Interviewer: One arginine, in a loop between short helical stretches, sits in the middle of this site. The target is a carrier domain-containing protein from Nocardiopsaceae, possibly just one domain of it, and the binder is an antibody Fv.

The target sequence: MPSQNHLPSREEVSAWLAERVARHARLRPQDVEADRPLTDYGLDSVSVFVLCGEFEDRHRVQVEPTSVWEHPTVRTLTDLLMESVAARDTLPSGTSGGDL

The starting binder: VH: QVQLQQPGAELVKPGASVRLSCKASGYTFTNYDIYWVRQRPGQGLQSIGGIIQRIDKINFNERFKTKATLTVDKSSSIAYLQLNSLTSEDSAVYYCTRSGSGESYSGWEYWGQGTLVTVSA VL: DIQMTQTTSSLSASLGDRVTISCRASQDISEYLNWYQQKPDGTVKLLIYYASNLHSGVSSRFSGSGSGTDYSLTIKNLEQEDIATYFCQQVYYSPDTFGGGTKLEIK

Computed backbone of the complex, before any changes:
Amino acid sequence: MPSQNHLPSREEVSAWLAERVARHARLRPQDVEADRPLTDYGLDSVSVFVLCGEFEDRHRVQVEPTSVWEHPTVRTLTDLLMESVAARDTLPSGTSGGDL
Amino acid sequence: QVQLQQPGAELVKPGASVRLSCKASGYTFTNYDIYWVRQRPGQGLQSIGGIIQRIDKINFNERFKTKATLTVDKSSSIAYLQLNSLTSEDSAVYYCTRSGSGESYSGWEYWGQGTLVTVSA
Amino acid sequence: DIQMTQTTSSLSASLGDRVTISCRASQDISEYLNWYQQKPDGTVKLLIYYASNLHSGVSSRFSGSGSGTDYSLTIKNLEQEDIATYFCQQVYYSPDTFGGGTKLEIK
């Protein structure tokens, strides 16, 4: 098990989101605009919740789903997901090395 | 029977403008994207840009930003490419093409026969 | 712009041969790569999408493979109708870009 997981960069998270949004909307990733509301791509709150869950599983993080429903875009959702990555980075001993 | 109909040829003078048409039939026009491709004599394919109709977005190759304008007439199911300030370097075949459906949506599934534009004094 | 390189611009082969056409992207395009066939009369057809998916109605003699920056199109059991120029296209980055093409001739 890699003790030093490569944490995703902001660019990697943004690109991952654009790919997922594009697949849902039957668009190419290049067609996804960072500041366009995800509802314009036909993503409802359930679809966004599923995306957050996929990110949680991929990176072993917790994402707060209720905050993503307020007019999400690729940019704002990237911000939220990067917060969950930063939170994971600050709590590693509390979940696996709690003997200290 | 999806079809994209283009005029076969256009002869224009240097400095003029031309508006190329692409008439779509056999499908719901606004559900798909239309792209334009240039092919100069003996050369490869070059993307000009396209109109992503569901989100009203124009994706443009910046090289064509001042040369070309993309529009659609949704009621007539016609896409247009306007070329401005024509020079001999604009002589080429211009294709329109449609996005794919289902799993092939990233591919360009249907192509027009192309319009040969000849810029001649 | 992403540069798409098809190093081989022209290729000669015999009927029944197996040929492979290469395409290299200037950076990772995550398999967002399509292959097109352009016949001598100018007619263009989609063959492969997403690097390896055969488009509906295209002969199973065609296959695509690759990932990252390196992709290929393979044609088995060449037939006379395969005389054409083959183009790769990336659709991951704006603007989408084509390779220079590989012209296939049959001896």
């Amino acid at each position: 098990m890699p003790s030093q997981n490569h944490l995703p960069s902001r660019e990697e998270v943004s690109a991952w989101l654009a790919e997922r949004v594009a697949r849902h909307a039957r668009l190419r990733p290049q067609d996804v605009e960072a500041d366009r509301p995800l509802t314009d791509y036909g993503l409802d709150s359930v679809s966004v919740f599923v995306l957050c869950g996929e990110f949680e599983d991929r990176h072993r993080v917790q994402v707060e789903p209720t905050s993503v429903w307020e007019h999400p875009t690729v940019r704002t959702l990237t911000d939220l997901l990067m917060e969950s990555v930063a939170a994971r980075d600050t709590l590693p001993s509390g979940t696996s090395g709690g003997d200290l | 029977q999806v079809q994209l109909q283009q005029p076969g040829a256009e002869l224009v003078k240097p400095g003029a403008s031309v508006r190329l048409s692409c008439k779509a039939s056999g499908y719901t026009f606004t559900n798909y994207d239309i792209y334009w491709v240039r092919q100069r004599p003996g050369q490869g394919l070059q993307s000009i840009g396209g109109i992503i109709q569901r989100i009203d977005k124009i994706n443009f190759n910046e090289r064509f930003k001042t040369k070309a304008t993309l529009t659609v007439d949704k009621s007539s199911s016609i896409a247009y490419l306007q070329l401005n300030s024509l020079t001999s370097e604009d002589s080429a075949v211009y294709y329109c093409t449609r996005s794919g459906s289902g799993e092939s949506y990233s591919g360009w599934e249907y192509w027009g026969q192309g319009t040969l534009v000849t810029v001649s004094a | 712009d992403i540069q798409m390189t098809q190093t081989t611009s022209s290729l000669s082969a015999s009927l029944g041969d197996r040929v492979t056409i290469s395409c290299r992207a200037s950076q990772d395009i995550s398999e967002y790569l399509n292959w097109y066939q352009q016949k001598p009369d100018g007619t263009v057809k989609l063959l492969i999408y997403y690097a390896s998916n055969l488009h509906s109605g295209v002969s199973s003699r065609f296959s695509g493979s690759g990932s990252g920056t390196d992709y290929s199109l393979t044609i088995k059991n060449l037939e006379q109708e395969d005389i054409a120029t083959y183009f790769c296209q990336q659709v991951y980055y704006s603007p989408d870009t084509f390779g220079g093409g590989t012209k296939l001739e049959i001896k």

How does the antibody meet that arginine?

Designer: Every structure and binding verdict here comes from computation, not experiment. Numbering is sequential along each chain; residues marked HC or LC belong to the antibody's heavy or light chain, and unmarked ones to the target. The arginine, Arg28, forms a salt bridge with LC Asp96 and lies against HC Tyr35 and LC Val91. Around it, CDR-H3 covers Arg26 and Leu27, CDR-L3 meets Pro29 and Gln30, and CDR-H2 reaches Asp31, Glu33, Arg36 and Tyr41. Each variant is compared with its parent, the best design so far.

Interviewer: What does LC tyrosine 93 to serine do?

Designer: It is predicted to diminish binding. The tyrosine has a backbone hydrogen bond to Gln30, which the serine only grazes. LC Ser94 gains such a bond, but LC Val91 loses its own, and HC Lys57 loses one to Asp31. The ring may help position the loop.

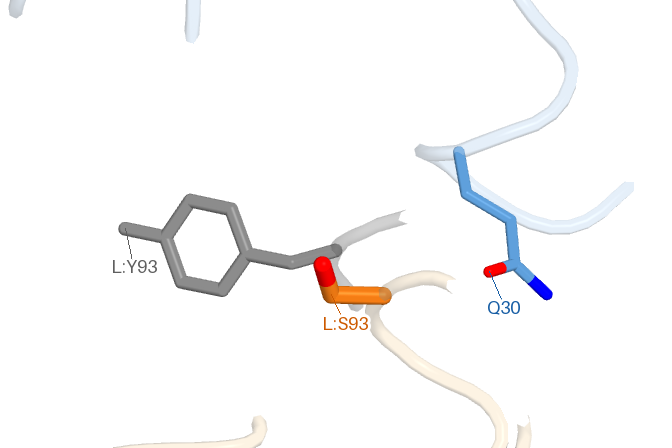
LC tyrosine 93 to serine near Gln30, with the old side chain gray, the new one orange and target residues blue, as in all close-ups. Here and below, any dashes link polar atoms that lie close in one sampled model; the text follows the consensus of the predictions, so the two can differ.

Interviewer: And HC isoleucine 52 to lysine with LC tyrosine 50 to tryptophan?

Designer: That scores far below the parent, with no reliable placement on the target. HC Ile52 rests on Asp31, while LC Tyr50 only brushes Arg23. Lysine might seem a good partner for aspartate, but Arg28 is also nearby. Either mutation could be responsible.

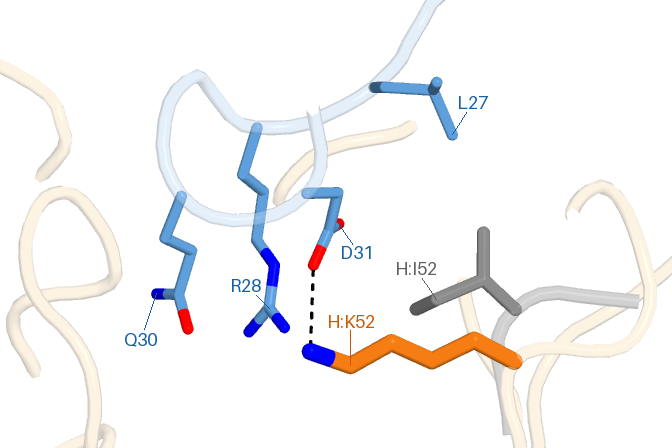
HC isoleucine 52 to lysine, with Leu27, Arg28, Gln30 and Asp31.

Interviewer: How about HC arginine 54 to leucine with LC serine 30 to aspartate?

Designer: The variant scores level with the parent, which stays. HC Arg54 bonds to the Ala25 backbone but sits near the like-charged Arg26; leucine instead packs against Leu27 and Tyr41. The aspartate drops the serine's faint contact with Glu19. Elsewhere, HC Lys57 gains a salt bridge to Glu33 and LC Tyr93 loses its Gln30 bond, so gains and losses may cancel.

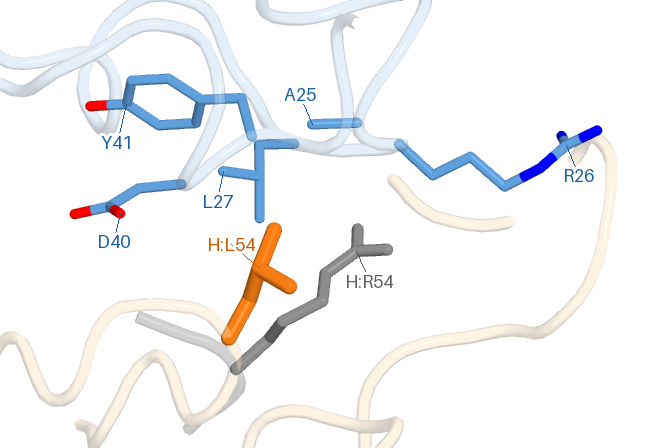
HC arginine 54 to leucine, with Ala25, Arg26, Leu27, Asp40 and Tyr41.

Interviewer: What about HC isoleucine 52 to tryptophan alone?

Designer: It is predicted to diminish binding sharply, and the complex becomes uncertain. The space isoleucine fills against Asp31 probably cannot take a double ring.

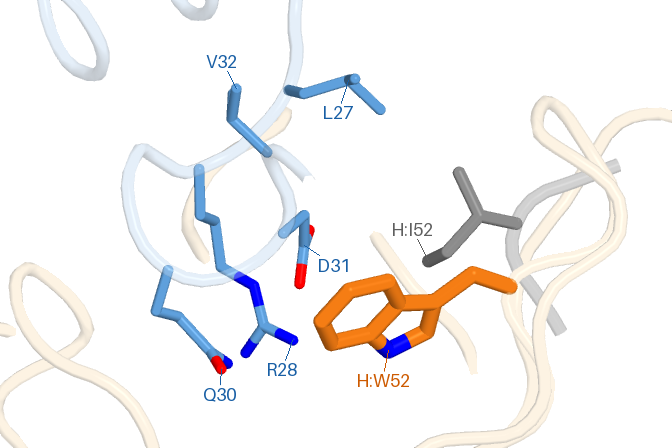
HC isoleucine 52 to tryptophan, with Leu27, Arg28, Gln30, Asp31 and Val32.

Interviewer: And LC aspartate 96 to leucine?

Designer: This scores far below the parent, without a dependable binding arrangement. Leucine cannot reproduce the aspartate's salt bridge to Arg28, and presumably leaves a charged, polar patch facing hydrocarbon.

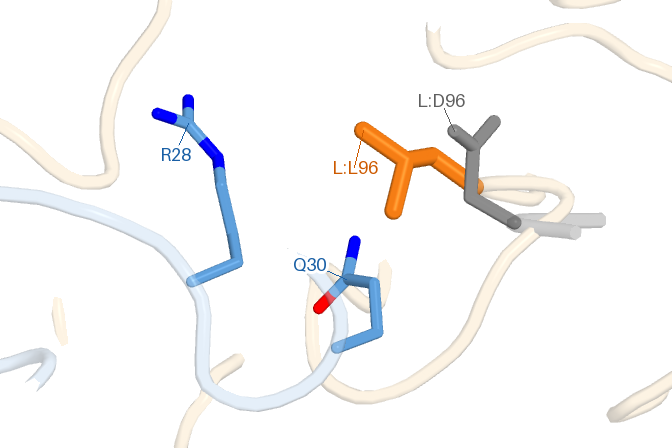
LC aspartate 96 to leucine, with Arg28 and Gln30.

Interviewer: What comes of HC glycine 102 to histidine plus LC tyrosine 93 to isoleucine?

Designer: Together they are predicted to diminish binding. The glycine skims Arg26 and the tyrosine's backbone bonds to Gln30, but the variant's placement is too doubtful to read new contacts. Since serine at LC 93 also does worse, losing the tyrosine is a plausible contributor.

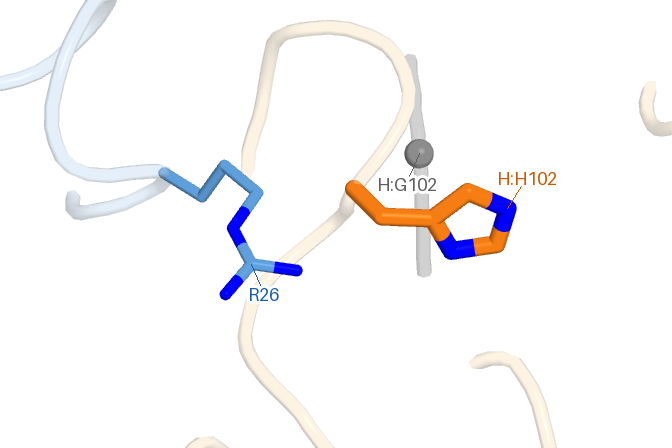
HC glycine 102 to histidine, beside Arg26.

Interviewer: And LC serine 30 to glycine?

Designer: It scores below the parent. The slight touch on Glu19 goes, though LC Tyr32 gains a hydrogen bond there. Farther off, HC Tyr105 leaves Arg26 and Leu27, and LC Tyr93 loses its Gln30 bond. Those losses may be the cost, but the contacts don't show how glycine causes them.

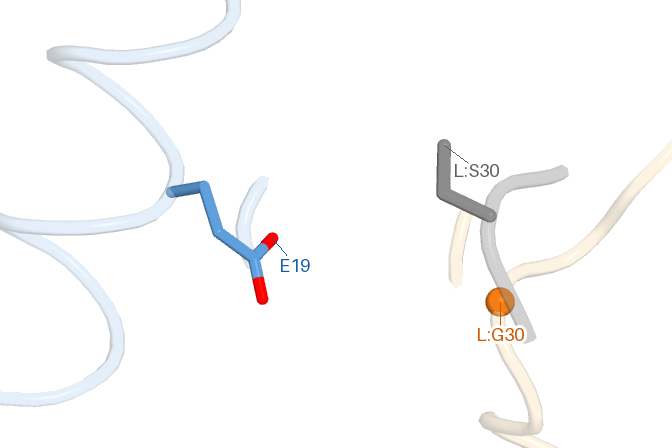
LC serine 30 to glycine, beside Glu19.

Interviewer: Take HC tyrosine 105 to phenylalanine with LC tyrosine 92 to aspartate.

Designer: The pair is predicted to diminish binding greatly, leaving no trustworthy complex. HC Tyr105 covers Arg26 and Leu27, while LC Tyr92 lies on Pro29 and pairs backbones with Gln30. Phenylalanine keeps the ring, whereas aspartate puts charge against a nonpolar proline. I suspect the latter, but neither is isolated.

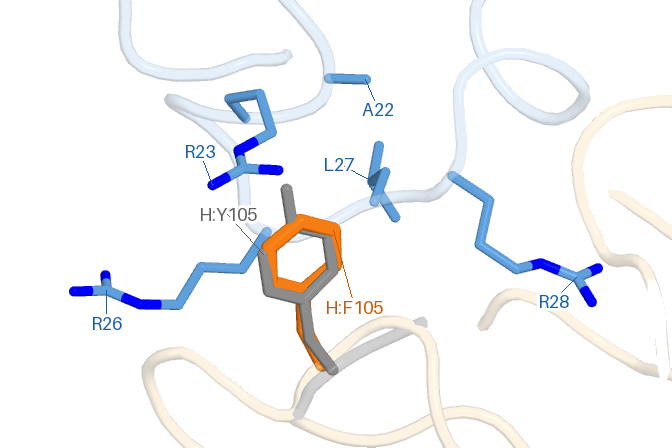
HC tyrosine 105 to phenylalanine, with Ala22, Arg23, Arg26, Leu27 and Arg28.

Interviewer: What does LC serine 94 to proline do?

Designer: It scores far below the parent, and its position on the target is unresolved. The serine nestles against Gln30. Proline restricts the backbone and removes an amide hydrogen, which may distort a loop that holds Gln30 largely through its main chain.

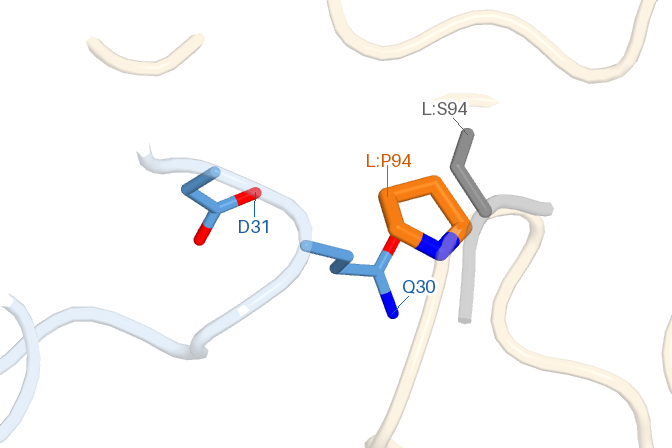
LC serine 94 to proline, with Gln30 and Asp31, the variant overlaid on the parent's pose.

Interviewer: And HC tyrosine 35 to phenylalanine with LC tyrosine 93 to tryptophan?

Designer: They are predicted to diminish binding heavily, with no credible fit. One removes a hydroxyl from the ring against Arg28; the other enlarges a residue whose backbone bonds to Gln30. Every variant replacing LC Tyr93 does worse, but the hydroxyl could matter too.

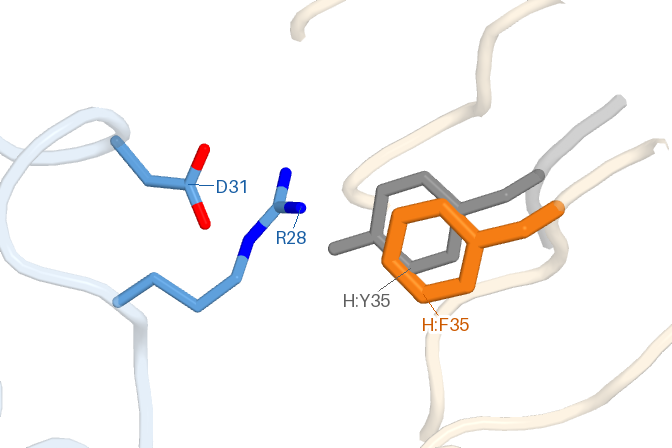
HC tyrosine 35 to phenylalanine, with Arg28 and Asp31.

Interviewer: How do HC arginine 54 to phenylalanine and HC tyrosine 105 to leucine fare?

Designer: They score far below the parent, and the docking is unreliable. The arginine's bond to Ala25 and the tyrosine's cover over Arg26 and Leu27 are both at stake. A variant with leucine at HC 54 holds level, so losing the tyrosine seems likelier to hurt, though phenylalanine may also fit badly.

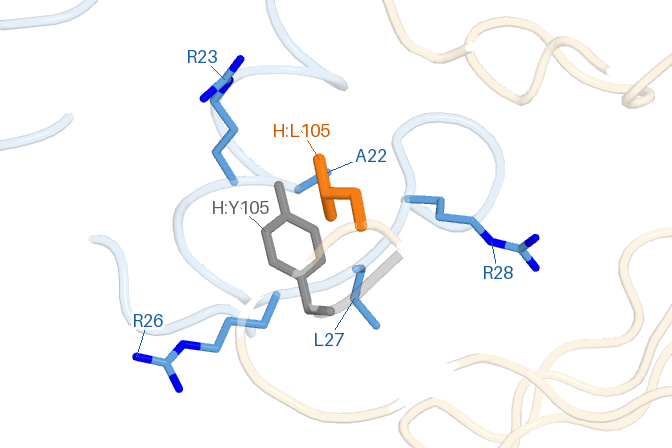
HC tyrosine 105 to leucine, with Ala22, Arg23, Arg26, Leu27 and Arg28.

Interviewer: What about HC serine 106 to lysine?

Designer: That is predicted to diminish binding. The serine grazes Arg28, while lysine finds no lasting partner. HC Glu103 moves against Arg26, and HC Tyr105 loses Leu27. Extra positive charge may be unwelcome near these arginines.

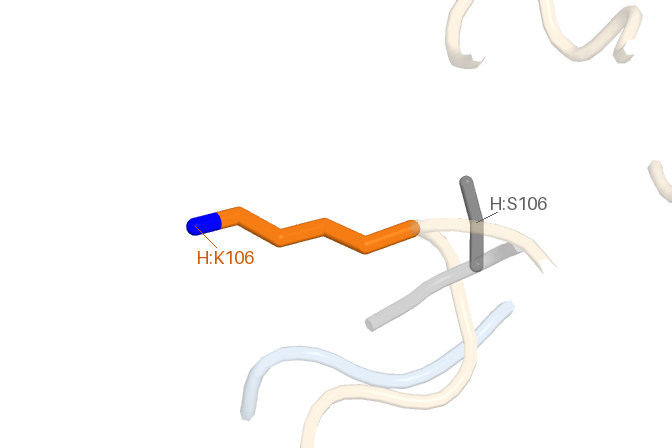
HC serine 106 to lysine, with the parent overlaid on the variant's pose and no target residue near enough to draw.

Interviewer: And HC serine 101 to proline with HC glycine 102 to aspartate?

Designer: This variant scores above the parent and replaces it. The serine has no stable contact, but proline packs against Arg26 and hydrogen-bonds to it through the backbone. The aspartate, like the glycine, only skims Arg26. Arg28 gains a salt bridge with HC Asp33 and a hydrogen bond from HC Ser99, while HC Tyr35 trades Arg28 packing for a bond to Asp31. Some CDR-L3 bonds to Gln30 are lost. A stiffer, more acidic CDR-H3 may suit this basic patch, though the credit cannot be divided.

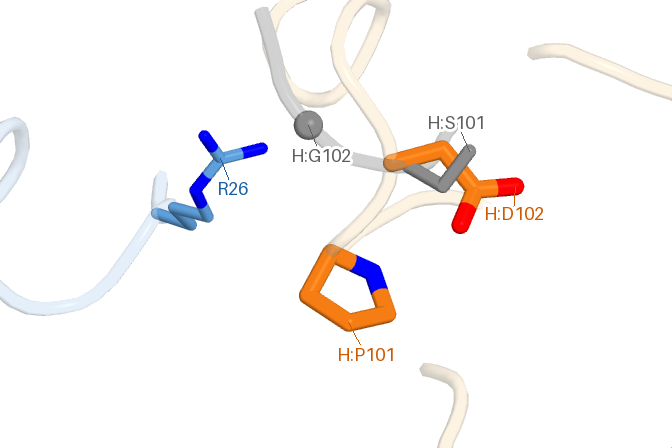
HC serine 101 to proline and HC glycine 102 to aspartate, beside Arg26.

Interviewer: On that parent, what does HC tryptophan 108 to phenylalanine do?

Designer: It is predicted to boost binding and is carried forward. The tryptophan presses on Arg28, whereas phenylalanine makes no consistent target contact. The contacts don't explain the gain; perhaps the smaller ring leaves Arg28 more room among its polar partners.

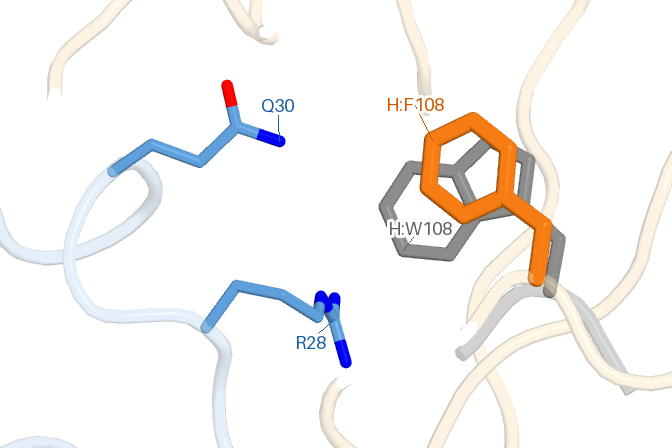
HC tryptophan 108 to phenylalanine, with Arg28 and Gln30.

Interviewer: And HC tyrosine 105 to aspartate with LC valine 91 to aspartate?

Designer: The result scores far below the parent. The HC aspartate forms a salt bridge with Arg26 but gives up the tyrosine's Leu27 packing and backbone bond to Arg28. The LC aspartate still lies against Arg28, without the valine's backbone pairing with Gln30. Arg28 also swaps HC Asp33 and HC Ser99 for LC Asp96. Added charge apparently cannot make up for the lost fit.

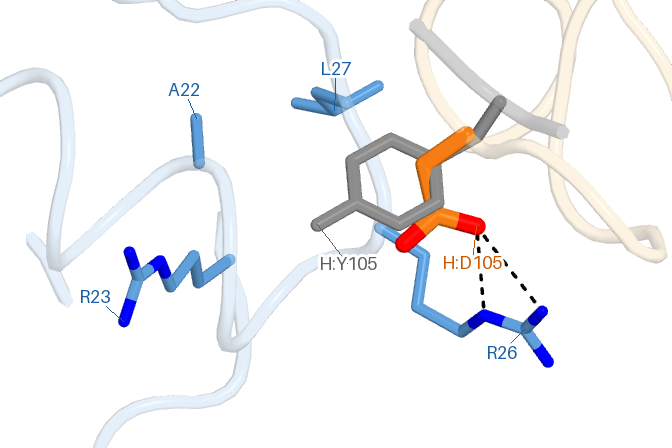
HC tyrosine 105 to aspartate, with Ala22, Arg23, Arg26 and Leu27.

Interviewer: What about HC isoleucine 52 to serine with LC proline 95 to leucine?

Designer: They are predicted to diminish binding severely. Serine loses the packing on Asp31 and merely brushes Leu27, while LC 95 grazes Gln30 either way. HC Asp33 loses its Arg28 salt bridge and ends up near the like-charged Asp31. Isoleucine may act as a spacer, though removing the proline could also unsettle CDR-L3.

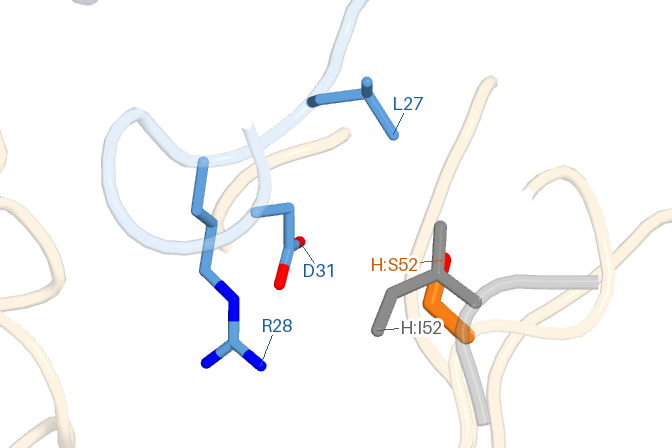
HC isoleucine 52 to serine, with Leu27, Arg28 and Asp31.

Interviewer: And HC lysine 57 to arginine with LC tyrosine 92 to methionine?

Designer: This scores above the parent and becomes the new one. Arginine keeps the lysine's bond to the Asp31 backbone and its packing on Glu33, and adds a salt bridge to Glu33. Methionine preserves the tyrosine's contacts with Ala15, Glu19 and Pro29 and the backbone pairing with Gln30. HC Asn59 gains a bond to Gln30, while HC Pro101 loses its Arg26 packing. The salt bridge is a tempting explanation, but the mutations arrive together.

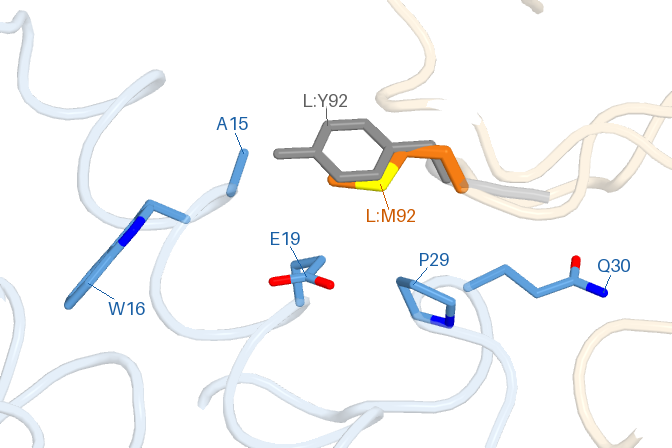
LC tyrosine 92 to methionine, with Ala15, Trp16, Glu19, Pro29 and Gln30.

Interviewer: What of HC serine 99 to glycine with HC serine 106 to glutamate?

Designer: That is predicted to diminish binding, so the parent stays. Glycine loses the hydrogen bond to Arg28, and glutamate, like the serine before it, hardly reaches that residue. The Arg28 salt bridge shifts from HC Asp33 to LC Asp96, suggesting that HC Ser99 helps orient the arginine.

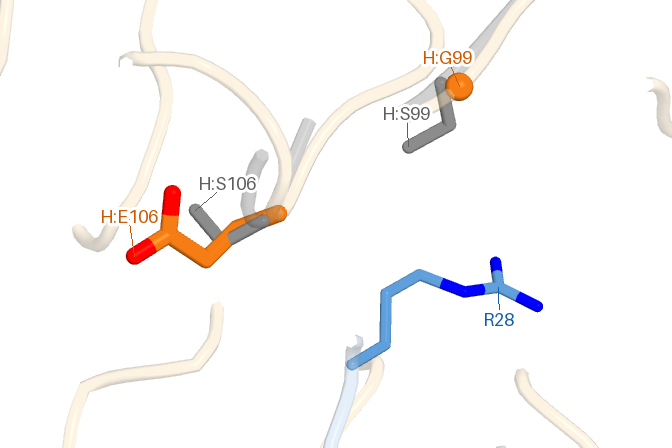
HC serine 99 to glycine and HC serine 106 to glutamate, beside Arg28.

Interviewer: Which design is best overall?

Designer: The one combining HC Arg57, HC Pro101, HC Asp102, HC Phe108 and LC Met92. It scores far above the start, with a confidently predicted interface.

Its sequence: VH: QVQLQQPGAELVKPGASVRLSCKASGYTFTNYDIYWVRQRPGQGLQSIGGIIQRIDRINFNERFKTKATLTVDKSSSIAYLQLNSLTSEDSAVYYCTRSGPDESYSGFEYWGQGTLVTVSA VL: DIQMTQTTSSLSASLGDRVTISCRASQDISEYLNWYQQKPDGTVKLLIYYASNLHSGVSSRFSGSGSGTDYSLTIKNLEQEDIATYFCQQVMYSPDTFGGGTKLEIK

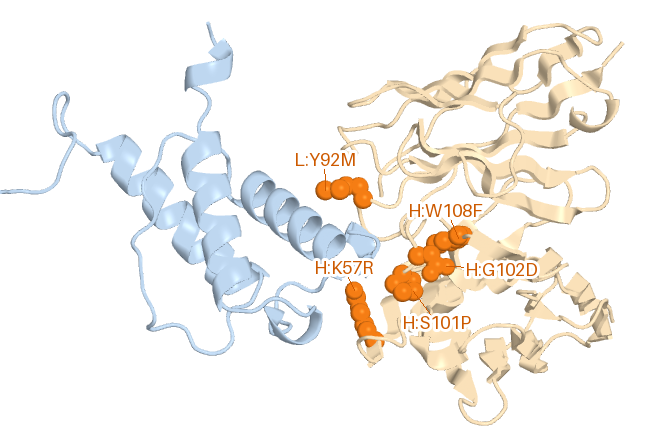
The whole final complex, with the target pale blue, the binder pale orange and side chains that differ from the start as orange spheres.

Interviewer: So what does this target want from a binder?

Designer: The predictions favor an acid and a small hydroxyl for Arg28, supplied by HC Asp33 and HC Ser99, with phenylalanine rather than tryptophan at HC 108. Arg26 and Leu27 suit the ring of HC Tyr105, alongside a CDR-H3 carrying HC Pro101 and HC Asp102. Asp31 takes a medium hydrophobic residue at HC 52 and hydrogen bonds from HC Tyr35 and HC Asn59. Glu33 pairs with a long basic side chain at HC 57, and HC Ile55 packs against Arg36 and Tyr41.

On the light chain, they favor a large uncharged residue at LC 92 over Pro29, tyrosine at LC 93, and an undistorted CDR-L3 backbone along Gln30. LC Asp96 is worth keeping, though its partner ends up being Gln30. They disfavor bulk at HC 52, proline at LC 94, lysine at HC 106, and trading well-packed residues for acids simply because the site is rich in arginine.